A nanobody against an oomycete peptidylprolyl isomerase

The target is a peptidylprolyl isomerase from Oomycota, a type of enzyme that interconverts the cis and trans forms of peptide bonds preceding proline. The site considered here is a hydrophobic pocket rich in aromatic side chains, bordered by loops and a stretch of charged and polar residues.

Target sequence: MAPPHSPEAEHIELETTKPGDGTNFPKDGDTVRVHYIGKLADGTLFDSSRERGRTFEFLARVGAGQVIRGWDDGIKRMSKGQIARLALPPSFAYGEHGYPPIIPQHATLYFEIELLTYYTPPPRN

Starting binder, a 124-residue nanobody (VHH): EVQLVESGGGVVQPGGSLRLSCAASGFTFRDYVMYWYRQAAGIERELIAAISRFGNTYYVDSVKGRFTISRDNSENTMYLQMNSLRAEDTGLYYCARGFVRLAVPNSRPRPSSWGQGTLVTVSS

Co-folded model of the target and the binder:
Amino acid sequence: MAPPHSPEAEHIELETTKPGDGTNFPKDGDTVRVHYIGKLADGTLFDSSRERGRTFEFLARVGAGQVIRGWDDGIKRMSKGQIARLALPPSFAYGEHGYPPIIPQHATLYFEIELLTYYTPPPRN
Amino acid sequence: EVQLVESGGGVVQPGGSLRLSCAASGFTFRDYVMYWYRQAAGIERELIAAISRFGNTYYVDSVKGRFTISRDNSENTMYLQMNSLRAEDTGLYYCARGFVRLAVPNSRPRPSSWGQGTLVTVSS
């Protein structure tokens, strides 16, 4: 019997809707560039990178805690070019407090994320 | 420096209307969730309405259907249209700045900046 691997916490769910290249996965320290749409369980849009005239670029190092936990975990499981739907339980998002009134307490968040590219952050940027 | 300046408060009869404004400067207004809070005498400030950077609106039950929050990103201004005013709506109304992007971790969702408030008095 394998030893327990999982912590007490839940895990994220990830479903591929467009495959990536299957070989180029972001690693700790890489900078990722994504498009995303974020919705609540009832379908309410709470955030999107695809708003008029702007693209969200995730400039944080992977594994550095610069985004909500579920993004950090989920993006490391995606390869370049992939589009995936993620379901983030509250412990991977805003937890018991939420971000009222926009994100309720104990909310599961649903994202569609497109991993456009990633790279080691250039020192001269 | 971040500044939030409320205006439009005043004295109004029950059933009347007022429109509050919050002029913002010192930050990229269109990137932020914005809030209206109110404070009656002797009571903690309470959130009454919020508007996301996409224009999604949220209200507490006591004002739903009577108040309308809106924003004009080209003018860096948020508004609160208050209709069918009641005596219990009397209080100091505060504009408050929320968060930029949801994907950024926050230890606790709280307004990061506040205006000075504008007084609304509904005389009974």

All structures and binding outcomes described here are computed predictions, not measurements. Numbering runs sequentially along each chain and follows no antibody scheme. Each step is compared with the baseline, the best design up to that point.

Step 1 makes the substitution N56D in the binder's CDR2. The starting design cannot be placed reliably on the target, so N56 has no assignable partners. Predicted affinity is lower. The variant's placement is also uncertain, which leaves the cost of exchanging an amide for a carboxylate unexplained.

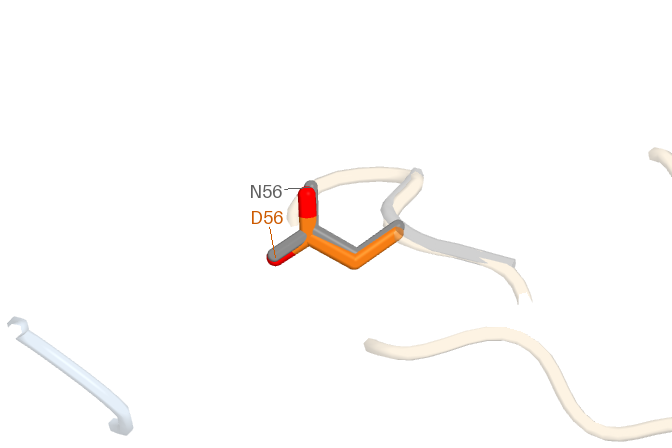
N56D, with the old binder overlaid on the new pose, the old side chain gray and the new orange; target residues, blue when shown, are too distant to appear. These views use one predicted model apiece and draw its polar contacts as dashes; the text goes by what most predictions agree on, which may be fewer bonds.

Step 2 tests F54S, also in CDR2 and likewise without defined starting contacts. The variant has lower predicted affinity and still no settled binding mode. Serine may remove useful aromatic surface, but these structures cannot show it. The starting design remains the baseline.

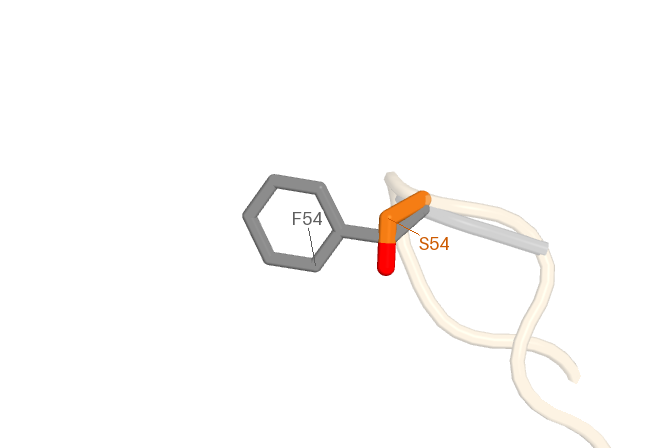
F54S, with the old binder overlaid on the new pose and no target residue near enough to draw.

Step 3 combines G98Q and A103P in CDR3, where neither original residue has an assignable partner. Predicted affinity is higher, and both substitutions are carried forward. The complex now has a defined arrangement, with binder Q98 hydrogen bonding to target Y99. Binder P103 sits among target Y36, F56, V67, I68 and W71, while its backbone hydrogen bonds to Y94 and the backbone of I68. A rigid, nonpolar ring plausibly suits this pocket, although this step cannot divide the credit between the substitutions.

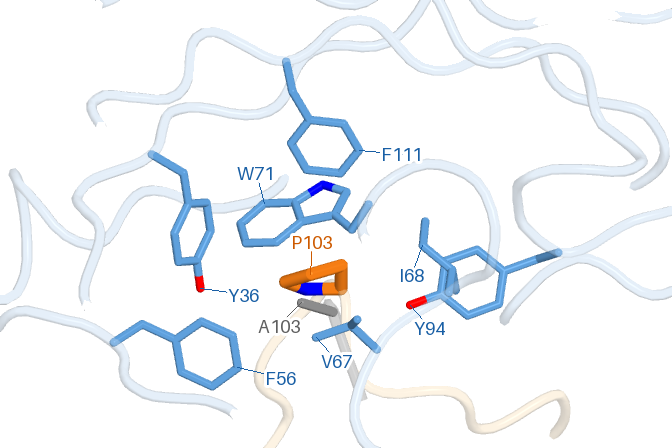
A103P among target Y36, F56, V67, I68, W71 and Y94.

Step 4 introduces N106R in CDR3, where the asparagine rests against target Y99. Predicted affinity is much higher, making this the new baseline. The arginine lies against target Y94 and Y99 and hydrogen bonds to the backbone of target G98. Its length and flat guanidinium group probably help it reach both the rings and the main chain. Binder D31 also gains a salt bridge to target R52, and binder R30 replaces R53 as the like charge near that residue, so some of the benefit may be indirect.

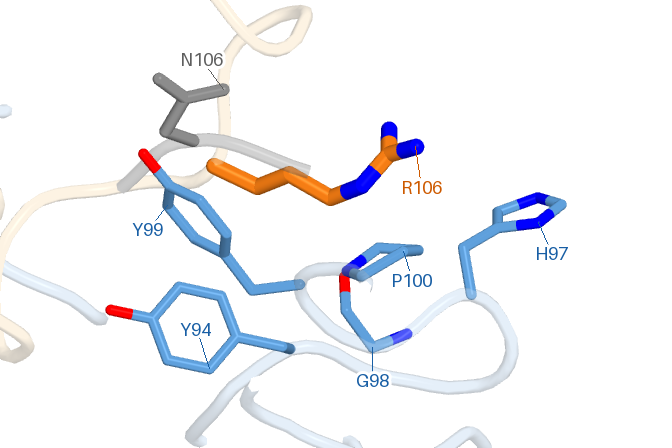
N106R beside target Y94, G98 and Y99.

Step 5 tests R101E in CDR3. The arginine contacts target Y36 and F58 and hydrogen bonds to Y36 and the backbone of F56. The charge reversal gives lower predicted affinity. Glutamate touches only target F56, and the salt bridge from binder D31 disappears. A shorter side chain that cannot donate hydrogen bonds appears unable to replace arginine here.

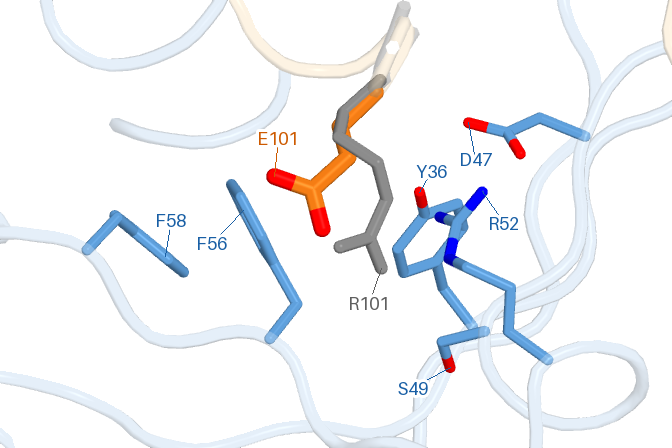
R101E with target Y36, D47, R52, F56 and F58.

Step 6 replaces the same arginine, with its aromatic contacts and hydrogen bonds, through R101L. Again, predicted affinity is lower. Leucine meets target R52, F56 and F58, but the hydrogen bonds and the binder's D31 salt bridge are lost. Nonpolar contact alone seems insufficient, and R101 stays.

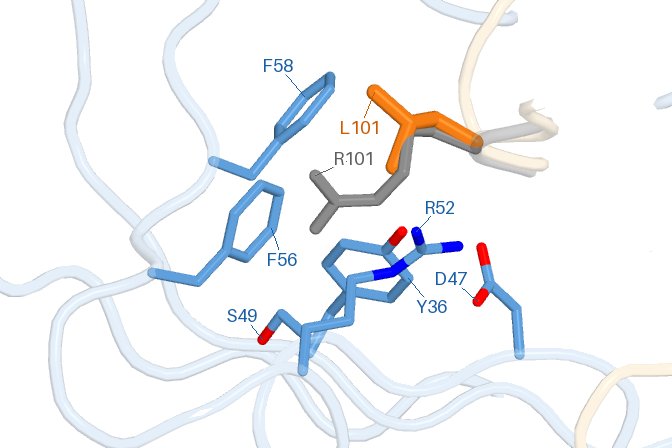
R101L with target Y36, D47, R52, F56 and F58.

Step 7 makes P109G at a CDR3 proline that only grazes target P100. Predicted affinity is essentially unchanged, and the baseline is kept. Glycine has no persistent partner, suggesting that the proline's contact and rigidity contribute little in this design.

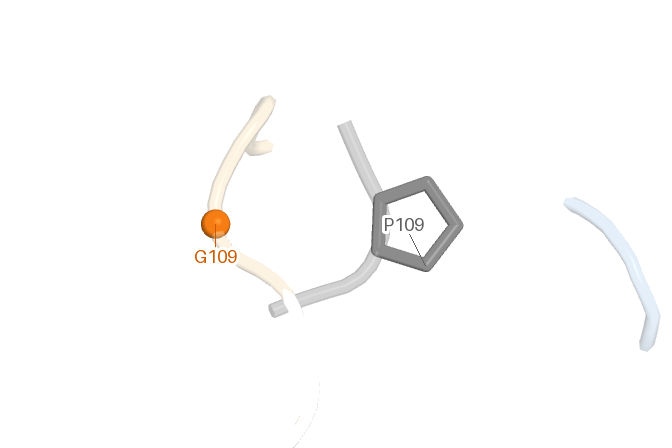
P109G, with the old binder overlaid on the new pose and no target residue within drawing range.

Step 8 pairs R101E with P103A. Binder R101 hydrogen bonds to target Y36 and the F56 backbone, while P103 contacts target Y36, F58, V67 and W71 and bonds to the I68 backbone. The pair has much lower predicted affinity. Glutamate again reaches only target F56; alanine keeps the I68 bond and touches F56 and W71. The loss exceeds that from R101E alone, which suggests that the proline ring matters beyond its backbone bond.

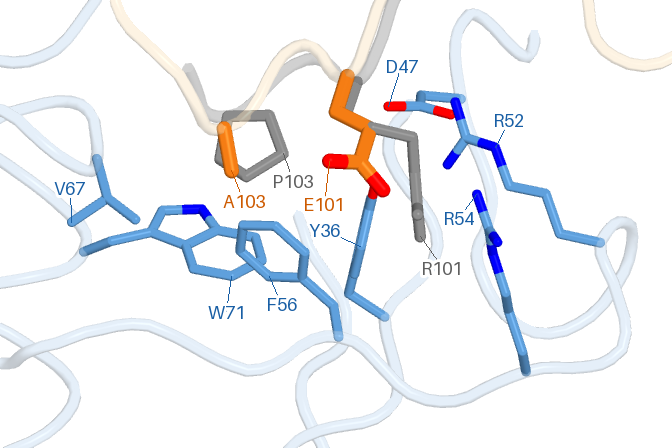
R101E and P103A with target Y36, R52, F56, V67 and W71.

Step 9 combines P103L and R106W, changing the proline in the pocket and the arginine beside target Y94 and Y99. Predicted affinity is far lower, and the binder no longer adopts a reliable position. Leucine may fit the pocket poorly, or tryptophan may fail to reproduce the arginine's hydrogen bond, but the effects cannot be separated.

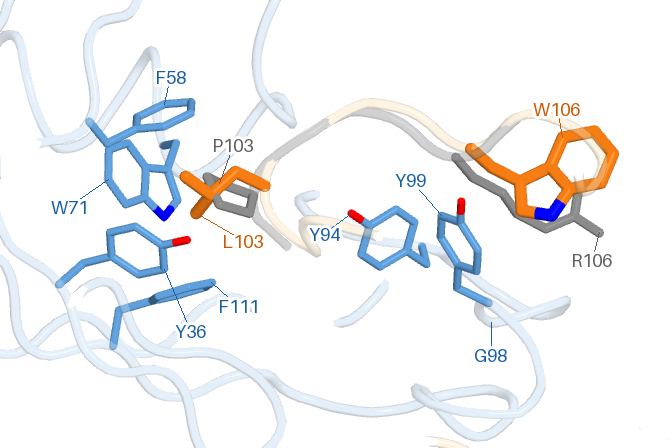
P103L and R106W with target Y36, F58, W71, Y94, G98 and Y99.

Step 10 introduces Y35F in CDR1, where the tyrosine leans on target P101. Removing the hydroxyl lowers predicted affinity. Phenylalanine makes no lasting contact, and binder framework residue L47 also loses touch with target P101. The hydroxyl may supply reach or help position this face, although no hydrogen bond from it to the target is seen.

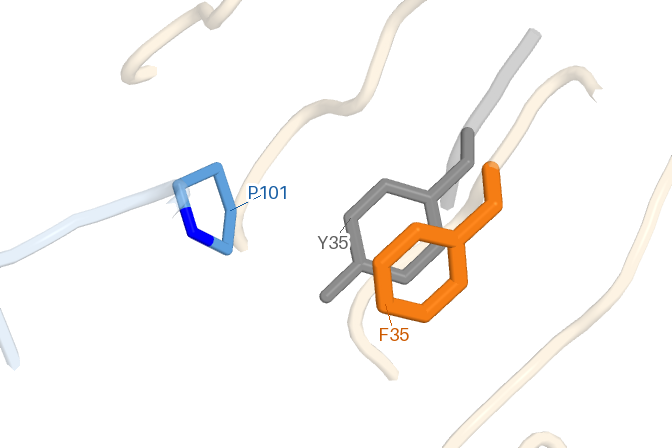
Y35F beside target P101.

Step 11 makes L102P and P103A together. Binder L102 lies among target F46, Y99, I102 and I103, with a backbone hydrogen bond to D47, and P103 occupies the pocket next to it. The result is much lower predicted affinity. The new proline contacts target F46 and D47 and makes a backbone bond to Y94, while alanine touches only W71 and lacks the I68 bond. Shifting the proline one position earlier probably disturbs both loop shape and hydrophobic fit.

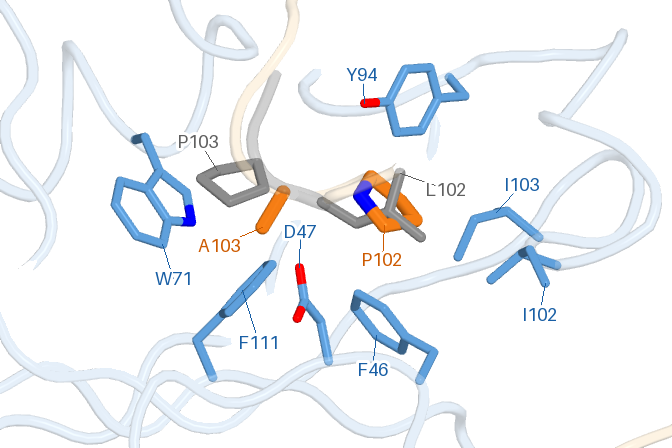
L102P and P103A with target F46, D47, W71, Y94, I102 and I103.

Step 12 tests P105L at a CDR3 proline lying against target Q66 and V67. Predicted affinity is higher, and L105 joins the baseline. Leucine keeps the V67 contact and adds a main-chain hydrogen bond with target Q66. A likely reason is that leucine has the backbone NH that proline lacks, so the gain need not come from its side chain.

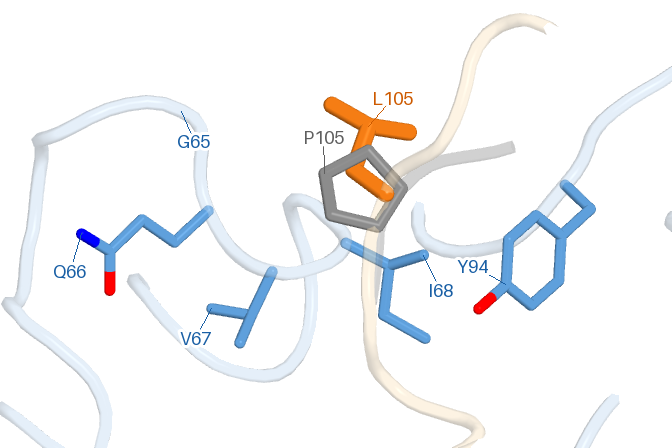
P105L alongside target G65, Q66, V67 and I68.

Step 13 introduces F54K in CDR2. In the baseline, the phenylalanine covers target L45, F46, D47, S48 and E51. Predicted affinity is much lower, and no dependable binding mode remains. Although the target has acidic residues here, this surface seems to favor a broad ring over a flexible charge, consistent with the result for serine.

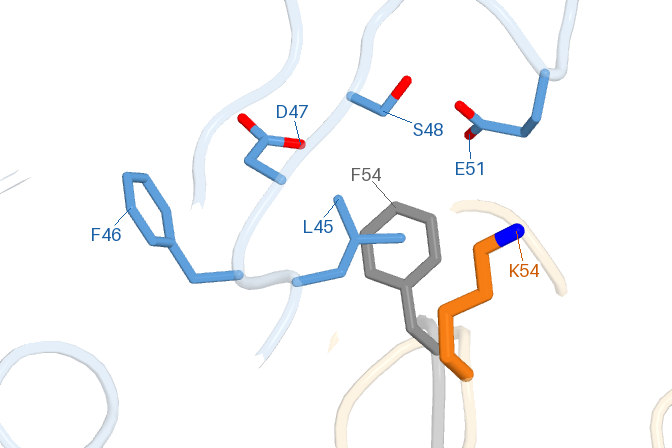
F54K, with the variant overlaid on the earlier pose, near target L45, F46, D47, S48 and E51.

Step 14 makes the reversion Q98G at a glutamine that now only brushes target Y99. The variant's predicted affinity is far lower. Glycine has no stable partner, and although some contacts form elsewhere, binder D31 and F99 lose target F56 and binder V100 loses target Y99. The glutamine's faint contact does not explain so large an effect; it may instead support a CDR3 shape that glycine loosens.

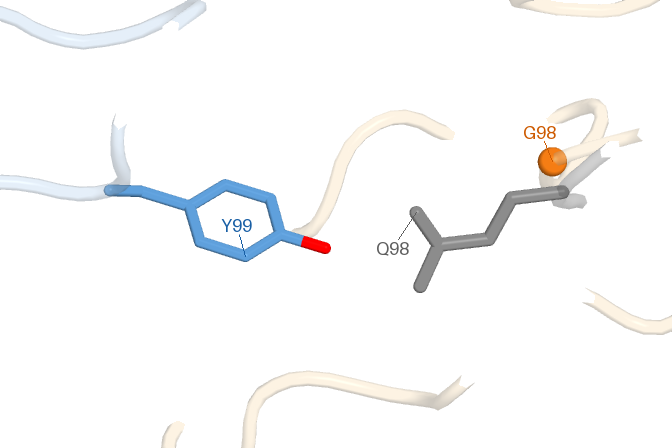
Q98G near target Y99.

Step 15 tests L102Y, where the leucine is surrounded by target F46, Y94, Y99, I102 and I103 and bonds through its backbone to D47. Predicted affinity is much lower. The binder shifts, the tyrosine meets target F56 and F58 instead, and the salt bridge from binder D31 breaks. The larger, hydroxyl-bearing ring probably cannot fit the space that leucine fills.

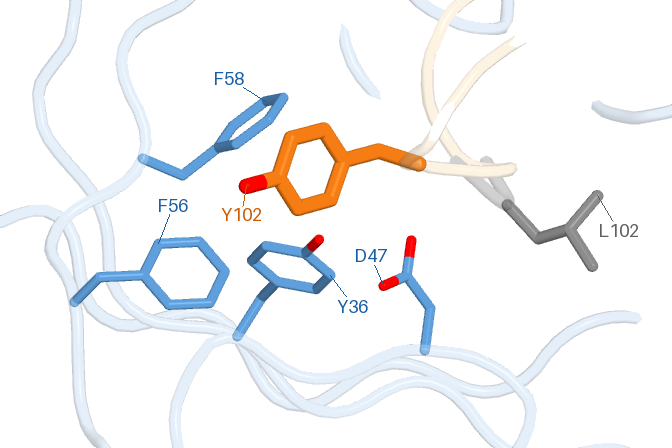
L102Y, with the old binder overlaid on the new pose, near target Y36, D47, F56 and F58.

Step 16 makes R53N in CDR2. The arginine forms salt bridges with target D47 and E51 and a hydrogen bond to the S48 backbone. With asparagine, predicted affinity is lower. The new side chain only skims target R52, presumably lacking the reach and charge to engage the acidic patch.

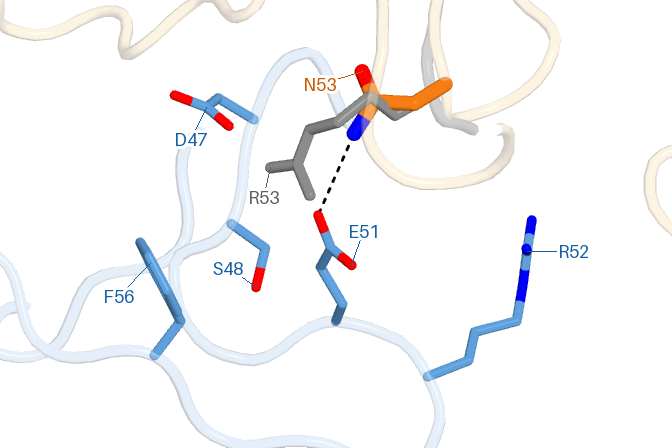
R53N with target D47, S48, E51, R52 and F56.

The best design overall is the baseline from step 12, carrying G98Q, A103P, P105L and N106R. Its predicted affinity is much higher than that of the start, and its interface is modelled with confidence.

Final sequence: EVQLVESGGGVVQPGGSLRLSCAASGFTFRDYVMYWYRQAAGIERELIAAISRFGNTYYVDSVKGRFTISRDNSENTMYLQMNSLRAEDTGLYYCARQFVRLPVLRSRPRPSSWGQGTLVTVSS

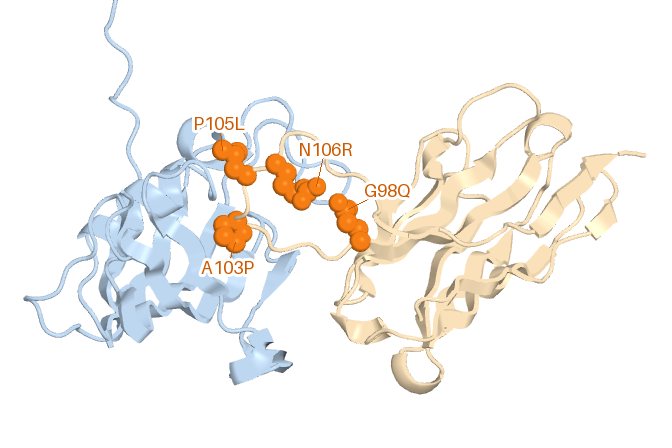
The final complex, with the target pale blue, the binder pale orange and side chains that differ from the start as orange spheres.

The predictions favor a binder whose CDR3 fills the target's aromatic pocket, with leucine at 102, proline at 103 and a hydrogen-bonding arginine at 101. They also favor a free backbone NH at binder position 105, facing target Q66, and glutamine over glycine at 98. Arginine is strongly preferred to asparagine at 106, although it is not among the final model's contacts and its role there is uncertain.

Around the pocket, the modelled interface rests on an aromatic binder F54, a positive R53 facing target D47 and E51, and Y35 against target P101. Binder D31 pairs with target R52 but is not tested directly. The predictions argue against replacing the pocket proline, putting a bulky ring at 102, placing a small polar or positive side chain at 54, removing the hydroxyl at 35, or giving up the arginines at 53 and 101.